Interviewer: The starting design is a 75-residue minibinder against a DUF1018 domain-containing protein from Flavobacteriales.

Target: MKHSAQLHKKLYSLYKEKGLTDDRRELVLNFTDGRTNNSSELSTNEIISFISLLAGEKPKKKSPELNVKKLFHLCHLYGWKKFDAEKNKNVVDTEHLNEWLIKYGKYHKQLNDHTQQEINKVTVQFEMVVNKLLKAI

Starting binder: SFSNFLKGFSKEERKKLKKERKKEIKELKKEIKKLFKKPSKESKIKLVRIVLTMQVELYATLDEAIEIAKEVKNN

Here is the predicted structure of the unmutated complex.
Amino acid sequence: MKHSAQLHKKLYSLYKEKGLTDDRRELVLNFTDGRTNNSSELSTNEIISFISLLAGEKPKKKSPELNVKKLFHLCHLYGWKKFDAEKNKNVVDTEHLNEWLIKYGKYHKQLNDHTQQEINKVTVQFEMVVNKLLKAI
Amino acid sequence: SFSNFLKGFSKEERKKLKKERKKEIKELKKEIKKLFKKPSKESKIKLVRIVLTMQVELYATLDEAIEIAKEVKNN
């Protein structure tokens, strides 16, 4: 139940992010080959697959290498990280970071869609939010 | 904000999303309570993480998330 609720919330967020909210019933109907137009009738595996399909557009990438070192350091410090078994180390939880950048970041787009100057600005923004939280709690 | 996120969803979808969000906030409050019982530099960092997670997963404004944490602290 808890995992299913999180997946549905992610799906609703993705509809909103991609501007697909009005199309959601048609998209579900197409995904299920006509079985249903209601995402609440999807199994957990189907929801995962549907989310992957909707999120599957390649992010627009800049040719120049972006310096994200300070932003990633802040993510590690404040726990937006996950263990990567293949690398046997913690890596940044880019899913949470991208959600924050899209929803609250100054430029409302995924990490890889930023220019270096924009990365510098959202890094300052993230640091200021964290500093405000540290003072308030 | 959560209210802005709900715009464009049906009445039934809004009700489901509100119910799920309330349940998740309740669970996070339990974790926050544990962290306030053992204050430290590490627990404060974990509290920041929880507030940031509320913003992204639960569409909480920064002020709303701070208020939730303060409510738990004061109880």
């Amino acid at each position: 139940m808890k995992h299913s609720a999180q997946l549905h919330k992610k799906l609703y967020s993705l509809y909103k992010e991609k501007g697909l909210t009005d199309d959601r019933r048609e998209l579900v109907l197409n995904f299920t080959d006509g079985r249903t137009n209601n995402s609440s009738e999807l199994s957990t595996n189907e929801i995962i697959s549907f989310i992957s399909l909707l999120a599957g557009e390649k992010p627009k990438k800049k040719s120049p290498e972006l310096n994200v070192k300070k932003l990633f350091h802040l993510c590690h410090l404040y726990g937006w990280k996950k263990f990567d078994a293949e690398k046997n180390k913690n890596v940044v939880d880019t899913e949470h970071l991208n959600e924050w950048l899209i929803k609250y970041g100054k430029y409302h787009k995924q990490l890889n869609d930023h220019t270096q100057q924009e990365i510098n600005k959202v890094t300052v923004q993230f640091e200021m939010v964290v500093n405000k939280l540290l003072k308030a709690i | 904000s959560f209210s802005n996120f709900l715009k464009g969803f049906s009445k039934e979808e809004r009700k489901k999303l509100k119910k799920e969000r309330k349940k998740e906030i309740k669970e996070l409050k339990k974790e926050i309570k544990k962290l306030f019982k053992k204050p430290s530099k590490e627990s404060k960092i974990k509290l920041v993480r929880i507030v940031l997670t509320m913003q992204v997963e639960l569409y909480a404004t920064l002020d709303e998330a701070i208020e939730i944490a303060k409510e738990v602290k004061n109880n």

How does it sit?

Designer: Its third helix lies against a largely helical target surface, setting V48, L52 and V56 among the target's Y78, W80, W100, F126 and L133. Its fourth helix meets the target's C-terminal end, while its first two reach the N-terminal region. All structures and binding effects here are computed, not measured.

Interviewer: Round one is R49Q/Q55M/K70L. Weaker or stronger?

Designer: Stronger, by prediction, so it becomes the running best. Binder Q49 keeps arginine's contacts with target Y78 and G79 and adds a hydrogen bond to the G79 backbone. Binder M55 meets target Y104 as glutamine did, and L70 only grazes the target's end. The new bond may help, but no substitution is isolated.

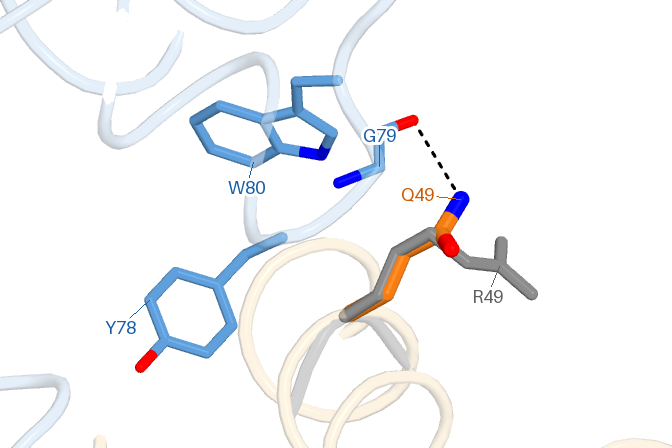
R49Q beside target Y78, G79 and W80, with the old side chain gray, the new orange and target residues blue. Dashes in these pictures mark polar contacts in a single prediction; the text follows the consensus of the predictions, so the two can differ.

Interviewer: How does Y59N compare with the running best?

Designer: It probably outperforms it, and is carried forward. In the loop after the binder's third helix, tyrosine rests against target K103, whereas asparagine hydrogen-bonds to it. A small polar partner seems to suit that lysine.

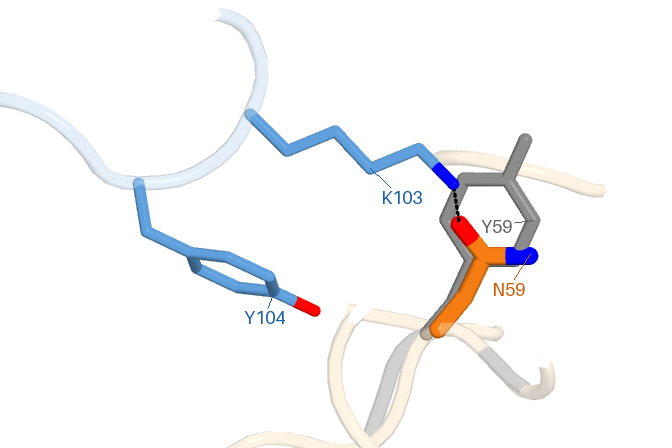
Y59N with target K103 and Y104.

Interviewer: Does V51R cost us any binding?

Designer: Yes, the predicted loss is large. The third-helix valine lies against target L133, and the variant cannot be placed reliably. A long, charged side chain plausibly fits badly against that leucine.

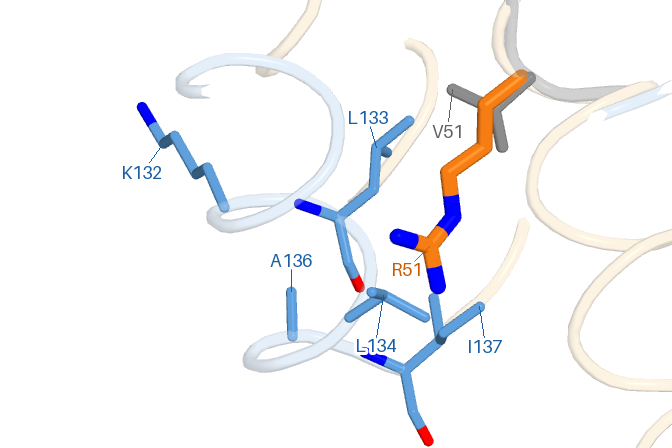
V51R laid onto the earlier design's pose, near target L133, L134 and I137.

Interviewer: Weaker or stronger with L47E/V51I/E57D?

Designer: Predicted weaker, so it is dropped. Along the third helix, E47 still touches target I137, and I51 reaches that residue as well as target L133. Binder D57 keeps the hydrogen bond to target H96 but sits near the target's negative E99. Repulsion, charge on a nonpolar patch or extra bulk could each contribute.

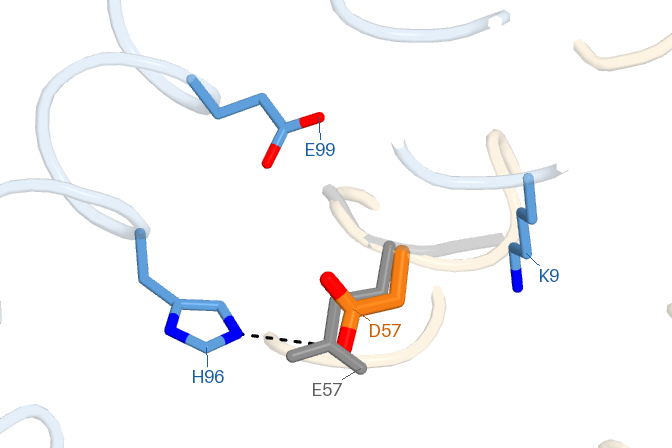
E57D near target K9, H96 and E99, with the old binder laid onto the new pose.

Interviewer: How does V56T measure up?

Designer: It probably underperforms the running best by a wide margin. The valine nestles among target W80, H96, E99 and W100. Threonine loses the H96 contact, and binder T53 loses a hydrogen bond to target W80 that appeared with Y59N. The side chains are similar in size, so the likely trouble is a hydroxyl replacing a methyl among aromatic rings.

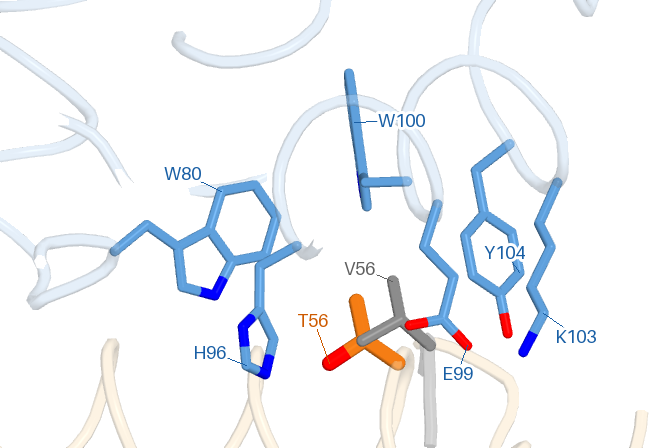
V56T among target W80, H96, E99 and W100.

Interviewer: Is there a cost to L52A?

Designer: Yes, a large one is predicted. From the third helix, leucine spans target W80, F126 and L133. Alanine reaches only W80, probably leaving a hydrophobic hollow unfilled. Binder T53 again loses its hydrogen bond.

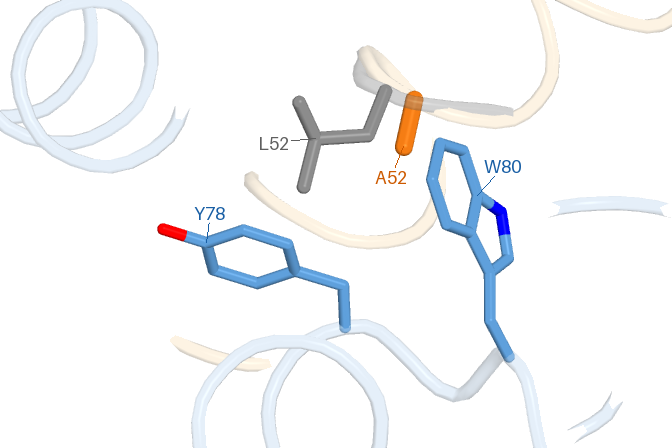
L52A near target Y78 and W80, with the old binder laid onto the new pose.

Interviewer: Is the binder weaker or stronger with T53M?

Designer: Neither, as modelled, so threonine stays. Methionine gives up the hydrogen bond to target W80 and finds no lasting partner, while binder F36 and L70 gain contact with target I137. Either that bond matters little or the new packing offsets it.

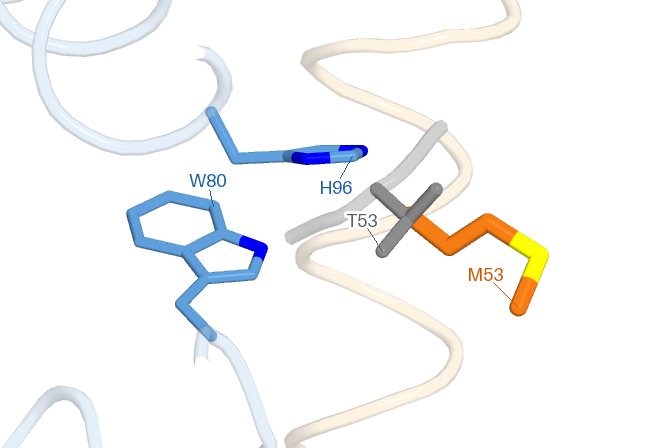
T53M with target W80 and H96.

Interviewer: Evaluate L17K/V51G against the running best.

Designer: It probably does better, and both substitutions are kept. Binder position 17, in the second helix, has no stable target contact before or after. Glycine at 51 nearly lets go of target L133, but binder F36, L52 and M55 gain contacts with target I137, V130 and V129, respectively. Binder D63 loses its salt bridge to target K132, and binder I66 leaves target L133. Less bulk may let the helix settle closer, though K17 could also contribute.

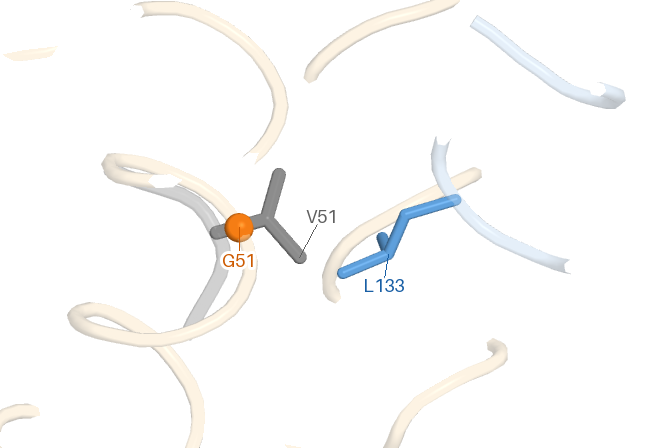
V51G beside target L133.

Interviewer: Do we give up any binding with L62Y?

Designer: Yes, a great deal, by prediction. This fourth-helix leucine covers target V129, K132 and L133. Tyrosine touches and hydrogen-bonds to K132 but leaves the other two. Although binder I66 regains target L133, the new contacts apparently cannot replace leucine's nonpolar fit.

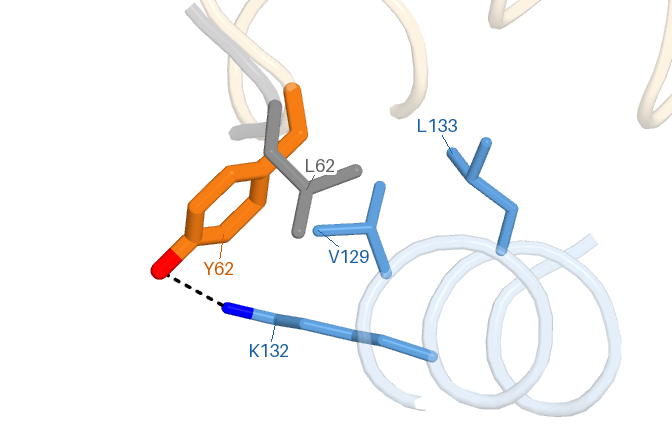
L62Y with target V129, K132 and L133.

Interviewer: V48L/K73L: weaker or stronger?

Designer: Much weaker, as computed. In the running best, V48 sits against target Y78, L133 and L134, and the fourth helix's K73 hydrogen-bonds to the backbone of target I137. The variant has no trustworthy placement, so crowding at 48 and loss of that bond are only possible explanations.

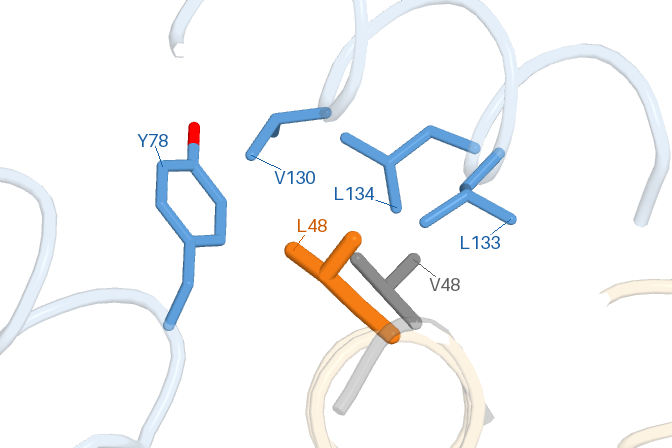
V48L near target Y78, V130, L133 and L134.

Interviewer: How does F36G/L47W fare against the running best?

Designer: It probably falls short. Glycine removes the second helix's contact with target I137. Tryptophan keeps position 47 on I137 and adds packing and a backbone hydrogen bond at target L133. Elsewhere, binder I45 gains a contact, while K44, L52 and A69 each lose packing. The missing phenyl ring or the bulky indole could be responsible.

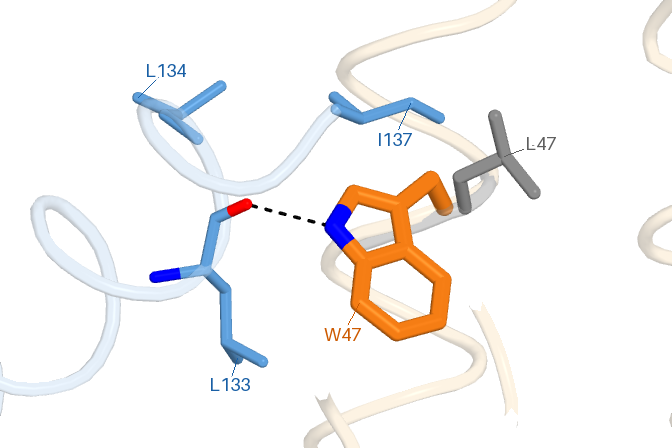
L47W with target L133, L134 and I137.

Interviewer: Does M55Q cost anything?

Designer: No, predicted binding holds, and the running best keeps methionine. The original glutamine preserves the contacts with target Y104 and trades target V129 for packing and a hydrogen bond at target W100. Binder D63's salt bridge also returns. Both side chains seem workable here, which cautions against crediting methionine for round one.

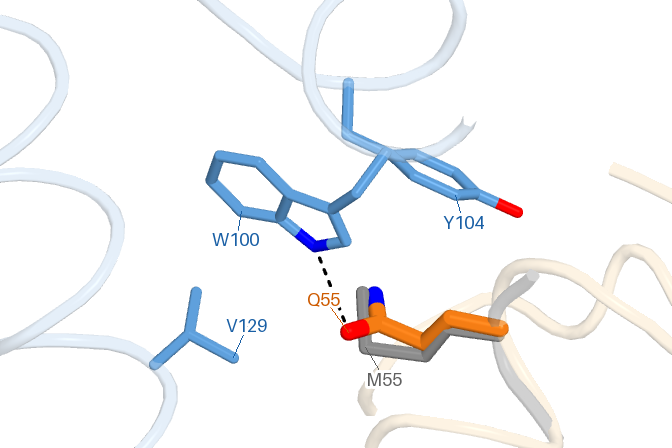
M55Q among target W100, Y104 and V129.

Interviewer: Is N59G/L62E/I66V weaker or stronger?

Designer: Far weaker, by prediction. Glycine removes the loop's hydrogen bond to target K103. Binder E62 leaves target L133 and, like binder D63, forms a salt bridge with target K132. Binder V66 touches target L133 and A136. The salt bridges apparently don't repay the losses, though the blame can't be divided.

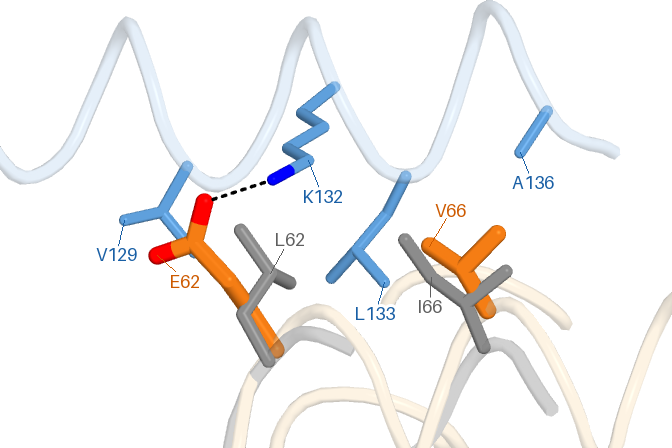
L62E/I66V with target V129, K132, L133 and A136.

Interviewer: How does V56T compare on the present running best?

Designer: It probably does far worse. Threonine again loses target H96, and this time binder L52 slips off target V130. The same outcome in two backgrounds strengthens the inference that this site needs a nonpolar side chain.

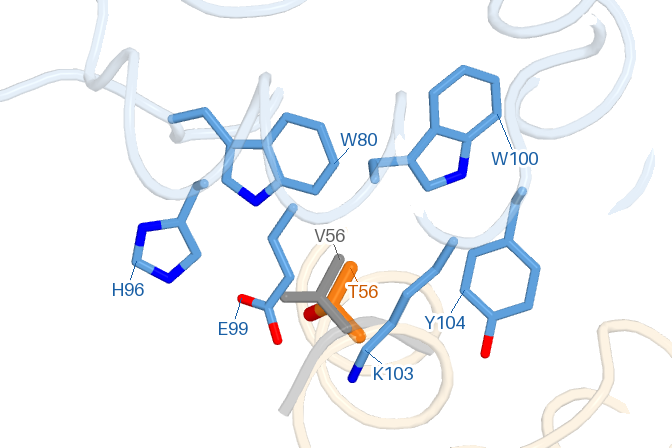
V56T with target W80, H96, W100 and K103.

Interviewer: Does F36V/L52F/V56D cost binding?

Designer: Yes, a heavy loss is expected. Binder V36 hardly reaches target I137, and binder F52 swaps target L133 for V129. Binder D56 hydrogen-bonds to target H96, as binder E57 stops doing so, and sheds all of valine's packing. A charge in that aromatic site is a likely culprit, given V56T, but it isn't tested alone.

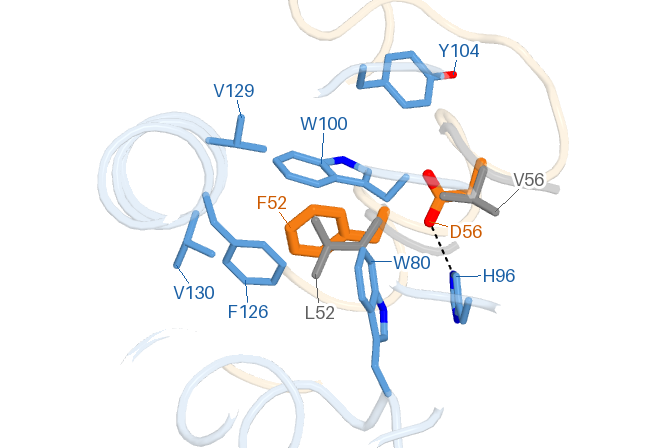
L52F/V56D among target W80, H96, W100, F126 and V129.

Interviewer: Weaker or stronger with L52K/L62F/K73G?

Designer: Predicted much weaker, with no dependable pose to explain it. Lysine brings charge to a position facing target W80 and F126, phenylalanine enlarges the side chain facing target V129 and L133, and glycine removes the lysine that bonds to target I137. Any of these could hurt.

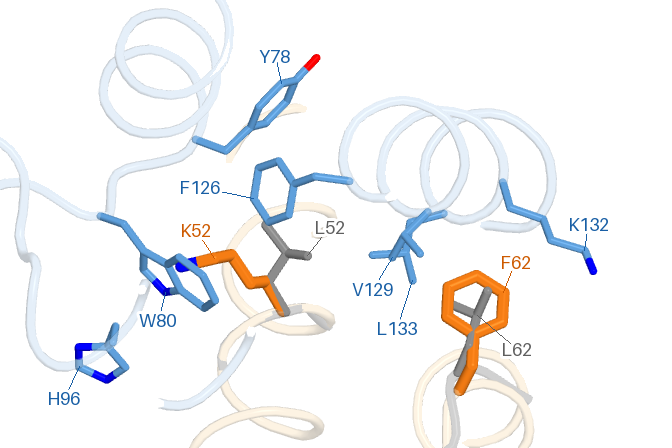
L52K/L62F laid onto the earlier design's pose, near target W80, F126, V129 and L133.

Interviewer: Which design comes out best overall?

Designer: The one from round eight, carrying L17K/R49Q/V51G/Q55M/Y59N/K70L. It is predicted to bind far better than the start, with a confidently modelled interface that no longer includes the target's N-terminal region.

Final binder: SFSNFLKGFSKEERKKKKKERKKEIKELKKEIKKLFKKPSKESKIKLVQIGLTMMVELNATLDEAIEIALEVKNN

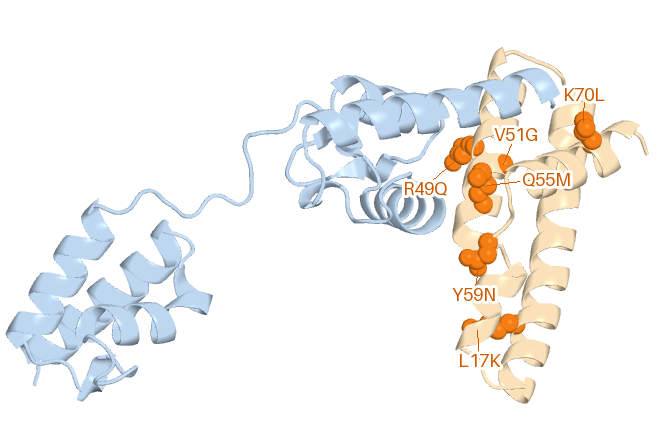
The final complex, with the target pale blue, the binder pale orange and side chains that differ from the start as orange spheres.

Interviewer: What does this target want from a binder?

Designer: The predictions favor well-fitted aliphatic side chains at three binder positions: L52 against target W80, F126, V130 and L133; V56 against target W80, H96 and W100; and L62 against target V129, K132 and L133. Single substitutions argue against shrinking 52, making 56 polar or putting tyrosine at 62.

Around that core, they favor asparagine at binder position 59 to pair with target K103. Binder Q49 and G51, and keeping F36, L47, V48 and K73, are supported only by combined substitutions. Position 53 tolerates threonine or methionine, and 55 methionine or glutamine. The predictions discourage arginine at 51, possibly an acid close to target E99, and trading the core's nonpolar packing for hydrogen bonds or salt bridges.